Mutating a nanobody against a DUF4287 domain-containing protein

The target is a DUF4287 domain-containing protein from Alphaproteobacteria.

Target sequence: MPLDLNYLPGIEKKTGKTTKDFVALAVAKGLGDPTIKPGVRIAWLKQDFGLGHGHAMFMAHAIRDALLEGN

Starting nanobody, numbered sequentially along the chain: QVQLVESGGGLVQAGGSLRLSCAASRSREKILGFGWYRQAPGKQRELVADIAGADLTVYADSVKGRFTIARDNAKNTAYLQMNSLKPEDTAVYYCNALILDDSLTFLWGQGTQVTVSS

Folding the sequences together gives this model.
């Protein structure tokens, strides 16, 4: 299913970070395997970057999508 | 080593258009995303546009609706189409890319000057 890109500007304004930045951070945290459950990335995004649940869900899926597409 | 080569900058009148290119020098690397940033004299570098994966794009508010980022995976190249240019868009524009080889690396281009005259 396509992601709703309308979340990205809000996430960028809140964190100063793009999806590309979060991909790099996820890999550095050990969360780079595309098969990692979304809940693991969601919890990390909420805890470490203060994202609300909707933003964290969106970004967790965006990270996975970016990792899969780069392969 | 992978290098990013920017091109397409120059001098243009306000209201004009330019298309910047950012090409990766090697075709085998996996590029997870590209970004365009700019820095005007005396200012900090700021995000202009970012693309992750195929089409996960975000734009700075100041360029939304005027600039479009795109990528061509077959050529390992990102583009920034800049329309309705304003003098405030004058800056050195930098490309970066997130590259996956043995490890993740951010690479930066050398920058290309864009000057918009009134």
């Amino acid at each position: 299913m396509p992601l709703d890109l309308n979340y990205l500007p809000g996430i960028e304004k809140k964190t100063g970070k793009t999806t590309k930045d979060f991909v790099a951070l996820a890999v550095a945290k050990g969360l780079g395997d595309p098969t990692i459950k979304p809940g693991v990335r969601i919890a990390w995004l909420k805890q470490d970057f203060g994202l609300g649940h909707g933003h964290a869900m969106f970004m967790a899926h965006a990270i996975r999508d970016a990792l899969l597409e780069g392969n | 080593q992978v290098q990013l080569v920017e091109s397409g900058g120059g001098l243009v009148q306000a209201g004009g258009s330019l298309r910047l290119s950012c090409a990766a020098s090697r075709s085998r690397e996996k590029i997870l995303g590209f970004g365009w940033y700019r820095q005007a004299p005396g200012k900090q570098r700021e995000l202009v546009a970012d693309i992750a994966g195929a089409d996960l794009t975000v734009y700075a508010d100041s360029v939304k609706g005027r600039f479009t980022i795109a990528r061509d995976n077959a050529k390992n190249t990102a583009y920034l189409q800049m329309n309705s240019l304003k003098p405030e868009d004058t800056a050195v524009y930098y490309c970066n890319a997130l590259i996956l080889d043995d490890s993740l690396t951010f690479l930066w281009g050398q920058g290309t000057q864009v000057t918009v005259s009134s």

All structures and binding effects described here are computed, not measured.

The first mutant is K30R/G33F, both in the binder's CDR1. Lys30 rests against target Gly70 and Asn71 and hydrogen-bonds to Asn71, while Gly33 only grazes target Lys20. The thing to know about K30R/G33F is that it is predicted to weaken the interaction greatly. No reliable bound arrangement emerges. Arginine keeps the positive charge, so the new phenyl ring is the likelier culprit, though this pair cannot show that.

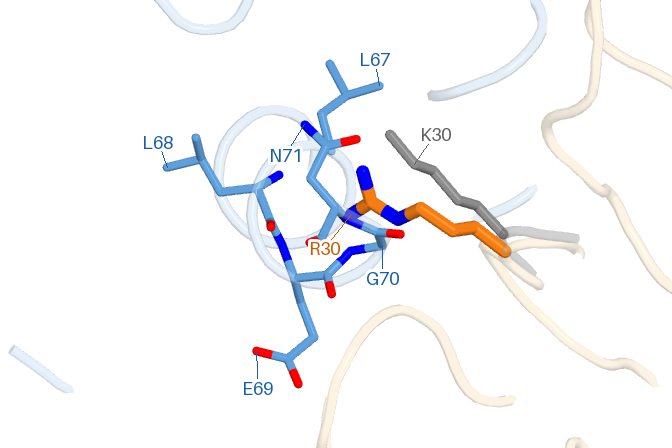
K30R laid onto the parent's pose beside target Leu67 to Asn71, with the old side chain in gray, the new one in orange and target residues in blue. In every panel, a dashed line is a polar contact in that particular model; some don't hold up in repeat predictions, and the text doesn't count them.

Next, G33F alone puts a ring on the glycine that skirts target Lys20. Its predicted annotation is strongly affinity-reducing. The binder again has no dependable placement. The ring is enough to cause a large loss, probably because there is little room beside Lys20.

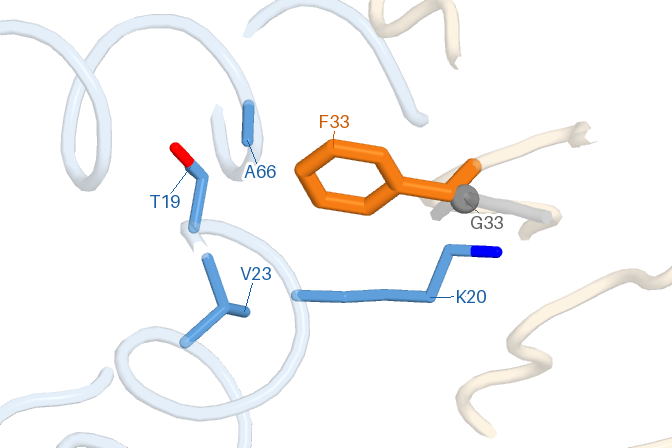
G33F with target Thr19, Lys20, Val23 and Ala66.

A54R/F106E changes CDR2 Ala54, which touches target Glu69, and CDR3 Phe106, which lies against target Lys20 and Ala24. With the parent sequence as the baseline, predicted affinity stays about level. Glu106 forms a salt bridge with Lys20, and Arg54 finds no lasting partner. Binder Leu32 picks up target Val23 and Leu67, and binder Leu56 reaches Thr19. However, Lys30 loses its hydrogen bond, and binder Leu47 leaves target Glu12 and Thr18. The gains and losses may cancel.

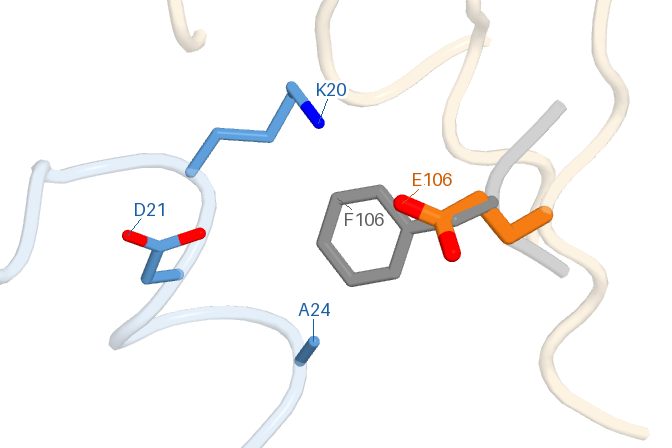
F106E with target Lys20, Asp21 and Ala24.

S103G removes a CDR3 side chain that has no persistent contact with the target. The model suggests that it leaves affinity about where it was. Gly103 makes no lasting contact either, as expected for a position outside the interface. The bond from binder Lys30 to target Asn71 disappears again, at no evident cost.

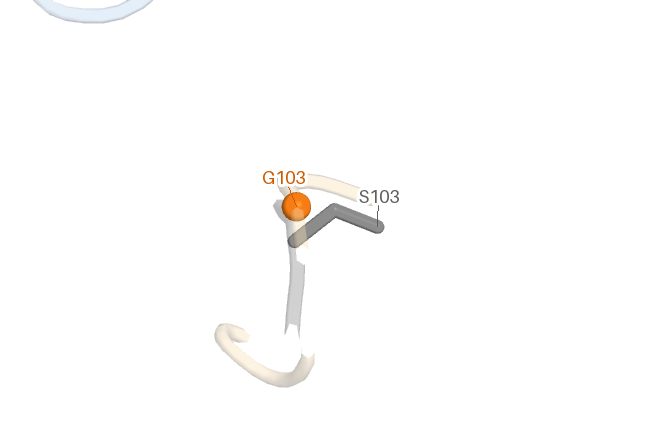
S103G, with no target residue near enough to draw.

F34Y adds a hydroxyl to a CDR1 ring that only brushes target Lys20. With the binder modified this way, predicted affinity holds steady. Tyr34 remains just as marginal to the interface, and keeping the ring probably preserves the local structure. The Lys30 hydrogen bond drops out here too, suggesting that it is fragile.

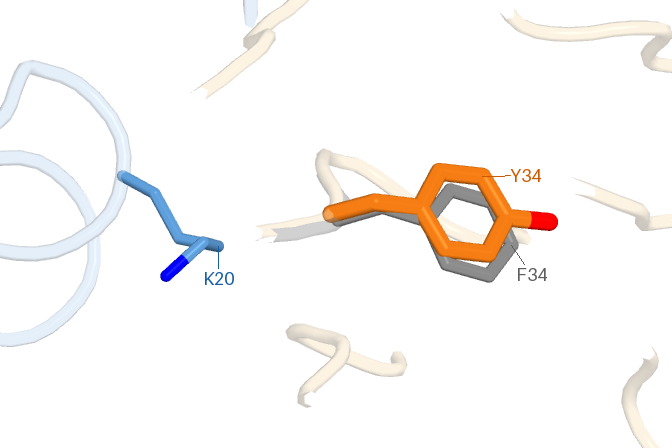
F34Y with target Lys20.

G33F/A54R combines mutations at the glycine near target Lys20 and the alanine against target Glu69. The pair is predicted to weaken the interaction. The complex is too uncertain for contacts to be assigned. Since G33F is harmful alone, it probably accounts for the loss.

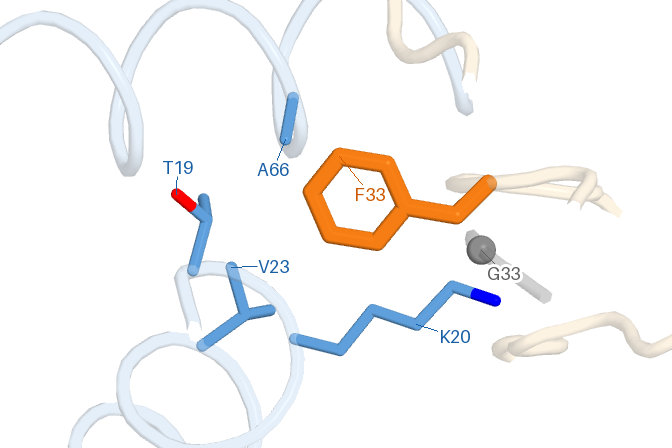
G33F with target Thr19, Lys20, Val23 and Ala66.

G33N tries a smaller, polar side chain at the same glycine next to target Lys20. The computed annotation is strongly affinity-reducing. The model cannot settle on a binding mode. An amide fares badly just as a ring does, which suggests that the position needs glycine's small size or its backbone freedom.

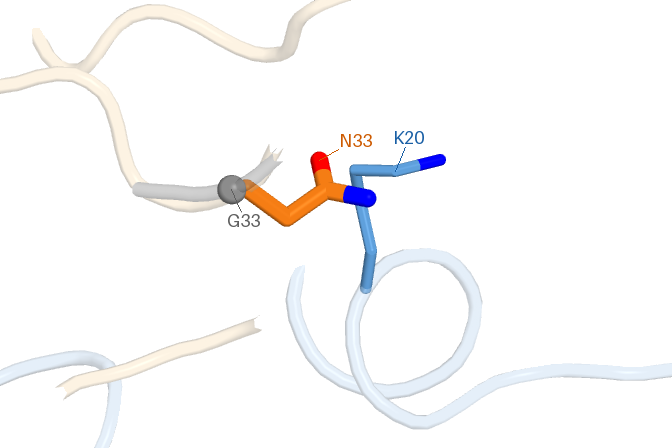
G33N laid onto the parent's pose, with target Lys20.

A52P replaces the CDR2 alanine that sits against target Thr19. Relative to the parent sequence, it lowers predicted affinity sharply. There is no trustworthy complex to inspect. Proline restricts the backbone and removes an amide hydrogen, so it may distort the start of the loop.

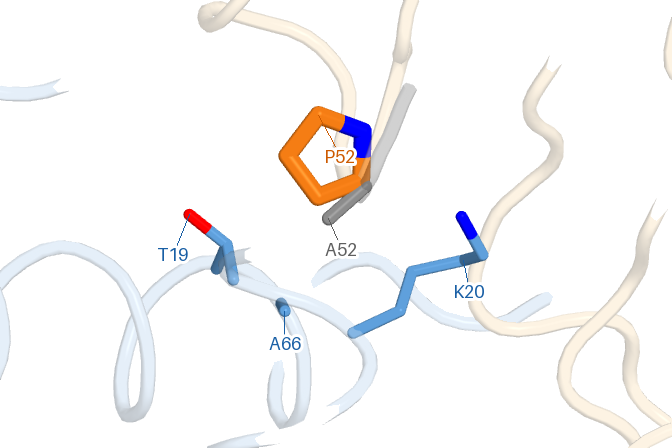
A52P with target Thr19, Lys20 and Ala66.

L98F enlarges a CDR3 leucine that nestles against target Lys20, Val23 and Ala24. The model suggests that it leaves affinity lower than before. The binder's placement becomes uncertain. Both residues are hydrophobic, so shape is the likely issue: a rigid, flat ring may fit this helix surface less well than a branched chain.

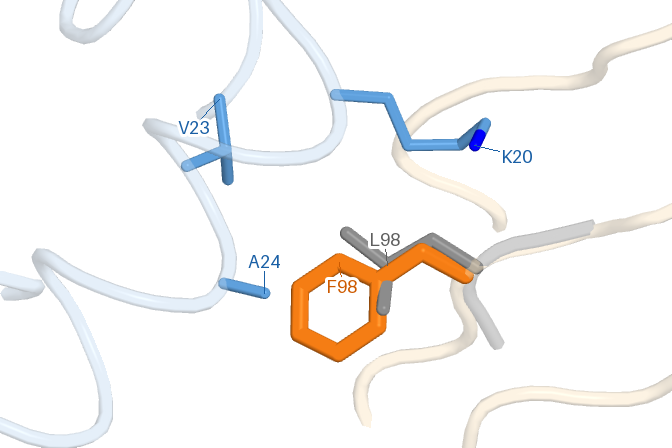
L98F with target Lys20, Val23 and Ala24.

F34D/G35E puts acids at neighboring CDR1 positions, each in glancing contact with target Lys20. With these mutations, predicted affinity falls steeply. No convincing bound structure forms. Although acids could complement a lysine, position 34 usually points into a nanobody's core, and Glu35 may crowd the interface. Either or both could be responsible.

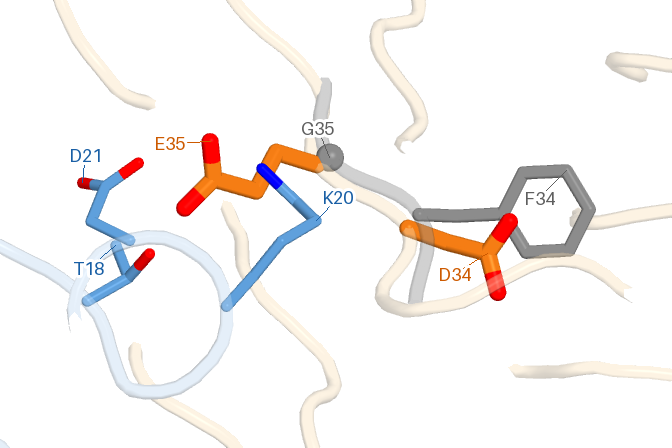
F34D/G35E laid onto the parent's pose, with target Thr18, Lys20 and Asp21.

L56F swaps the CDR2 leucine touching target Ala62 for an aromatic residue. It is predicted to leave the strength of the interaction essentially alone. Phe56 spreads across target Leu8, Phe58, His61, Ala62 and Asp65. The backbones of binder Ala54 and Thr57 gain hydrogen bonds to target Asp65 and Asn6, respectively, while binder Val58 loses Thr18. There is evidently room for a ring, but the contacts do not explain why it brings no benefit.

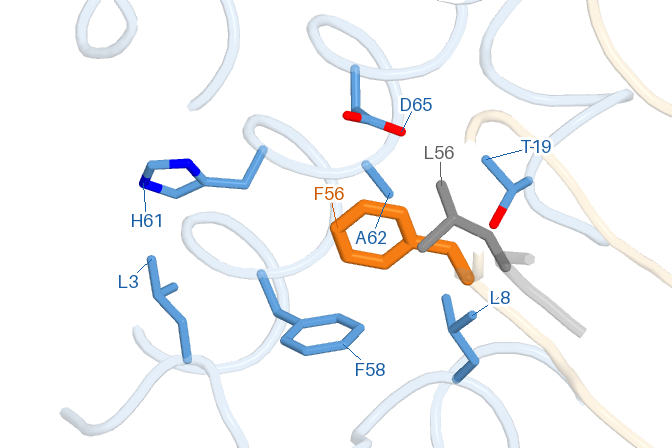
L56F with target Leu3, Leu8, Thr19, Phe58, His61, Ala62 and Asp65.

K30D/G53H alters the lysine against target Gly70 and Asn71, along with a CDR2 glycine that lightly touches target Ala66 and Glu69. Its predicted annotation is affinity-reducing. The bound geometry is unresolved. Asp30 brings negative charge toward the target's acidic C-terminal end, and His53 may be too bulky, but the two effects cannot be separated.

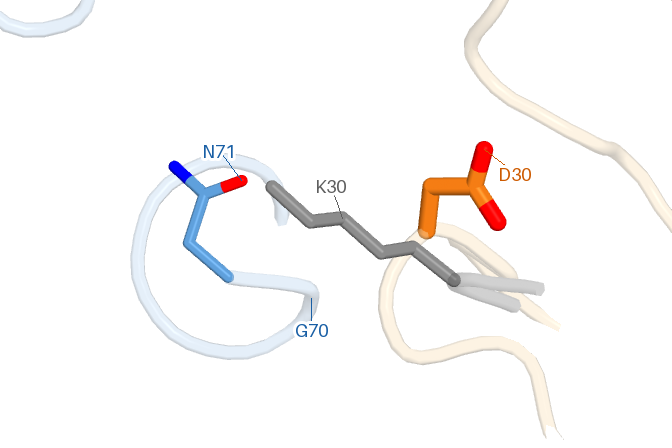
K30D laid onto the parent's pose, with target Gly70 and Asn71.

K30R/G53S revisits the same two positions, Lys30 by target Gly70 and Asn71, and Gly53 by target Ala66 and Glu69. Against the parent baseline, it raises predicted affinity substantially and becomes the new parent sequence. Arg30 keeps the contacts with Gly70 and Asn71 and hydrogen-bonds to the Gly70 backbone, while Ser53 hydrogen-bonds to Glu69. Framework Tyr37 gains a hydrogen bond to target Lys20, and binder Leu56 moves from Ala62 to Asn6 and Leu8. Binder Asp50 and Ala54 lose some close contact with Lys20 and Glu69, respectively. Both new side chains are hydrogen-bond donors that plausibly suit the exposed oxygens at this helix end, though neither can be credited alone.

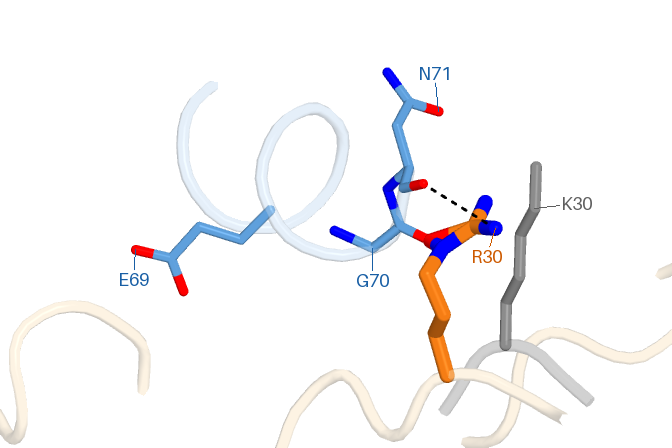
K30R with target Glu69, Gly70 and Asn71.

G33F is now made in the new parent sequence, where Gly33 still only grazes target Lys20. The model suggests that it leaves affinity far lower than before. Phe33 contacts target Thr19, Lys20, Val23 and Ala66, but the binder shifts. Arg30 gains a hydrogen bond to Asn71, and binder Ala52 and Ser53 press against Ala66 and Glu69, respectively. Meanwhile, Tyr37 loses its bond to Lys20, and Leu47 leaves Glu12 and Thr18. The ring seems to act as a wedge, lifting the framework away from the target.

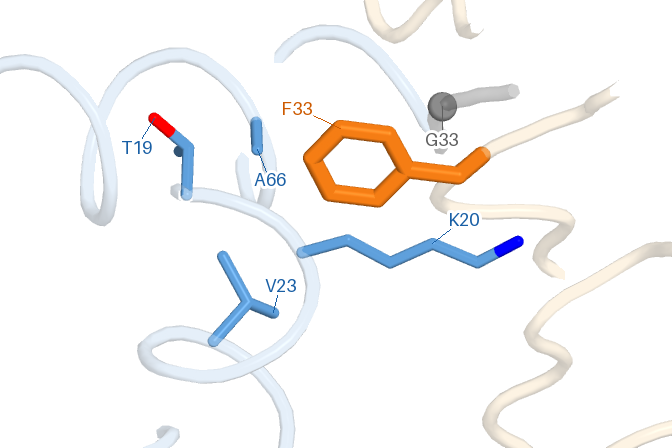
G33F with target Thr19, Lys20, Val23 and Ala66.

A54R on its own replaces the CDR2 alanine that now has only faint contact with target Glu69. With this mutation, predicted affinity rises, and the mutant becomes the parent sequence. Arg54 forms a salt bridge with target Asp65, probably because its long, positive side chain reaches an acid that alanine cannot. It found no such partner in A54R/F106E, so the benefit may depend on the surrounding sequence.

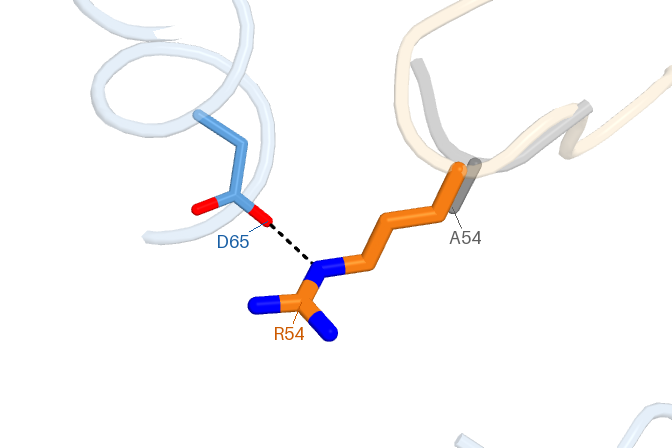
A54R with target Asp65.

G35A/N96P changes CDR1 Gly35, which brushes target Lys20, and CDR3 Asn96, which hydrogen-bonds to that lysine. The pair is predicted to weaken the interaction greatly. No credible complex results. Proline cannot supply the hydrogen bond and may disturb the base of CDR3, while the added methyl at position 35 may crowd Lys20. Their separate contributions are unknown.

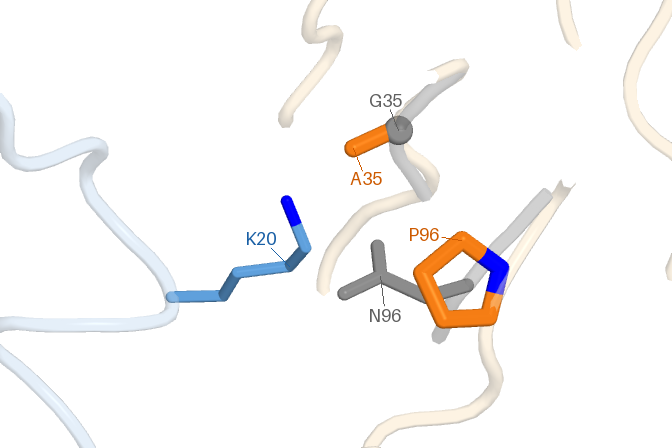
G35A/N96P laid onto the parent's pose, with target Lys20.

The best design carries K30R/G53S/A54R. It is predicted to bind far better than the starting nanobody, and its interface is modelled with confidence.

Final sequence: QVQLVESGGGLVQAGGSLRLSCAASRSRERILGFGWYRQAPGKQRELVADIASRDLTVYADSVKGRFTIARDNAKNTAYLQMNSLKPEDTAVYYCNALILDDSLTFLWGQGTQVTVSS

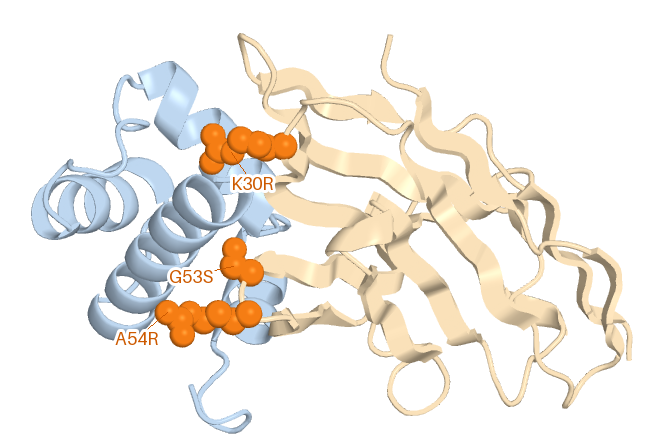
The whole final complex, with the target in pale blue, the binder in pale orange and the side chains that differ from the start as orange spheres.

The predictions favor a binder that closely surrounds target Lys20. Binder Asp50 supplies a salt bridge, Tyr37 and Asn96 supply hydrogen bonds, and Leu98 and Phe106 lie along the side chain. Hydrophobic residues cover the neighboring surfaces: Leu98, Leu104 and Phe106 meet target Val23, Val27 and Ala24, respectively, while Leu56 and Val58 cover the region around target Leu8. Binder Ala52 sits against Thr19, Leu47 meets Glu12 and Thr18, and Asp61 pairs with Lys13.

At the target's acidic C-terminal helix, the predictions favor positive charge and hydrogen-bond donors. In the final model, binder Arg30 bonds to Asn71 and to the backbone of Leu67 and Gly70, and Ser53 bonds to Glu69 and the Ala66 backbone. Arg54 pairs with target Asp65, and framework Arg71 with Glu69.

The predictions favor keeping glycine at binder position 33, and argue against proline at 52 and phenylalanine at 98. They also disfavor F34D/G35E, K30D/G53H and G35A/N96P, each tested only as a pair. Tyrosine at 34, phenylalanine at 56 and glycine at 103 are tolerated but bring no predicted gain.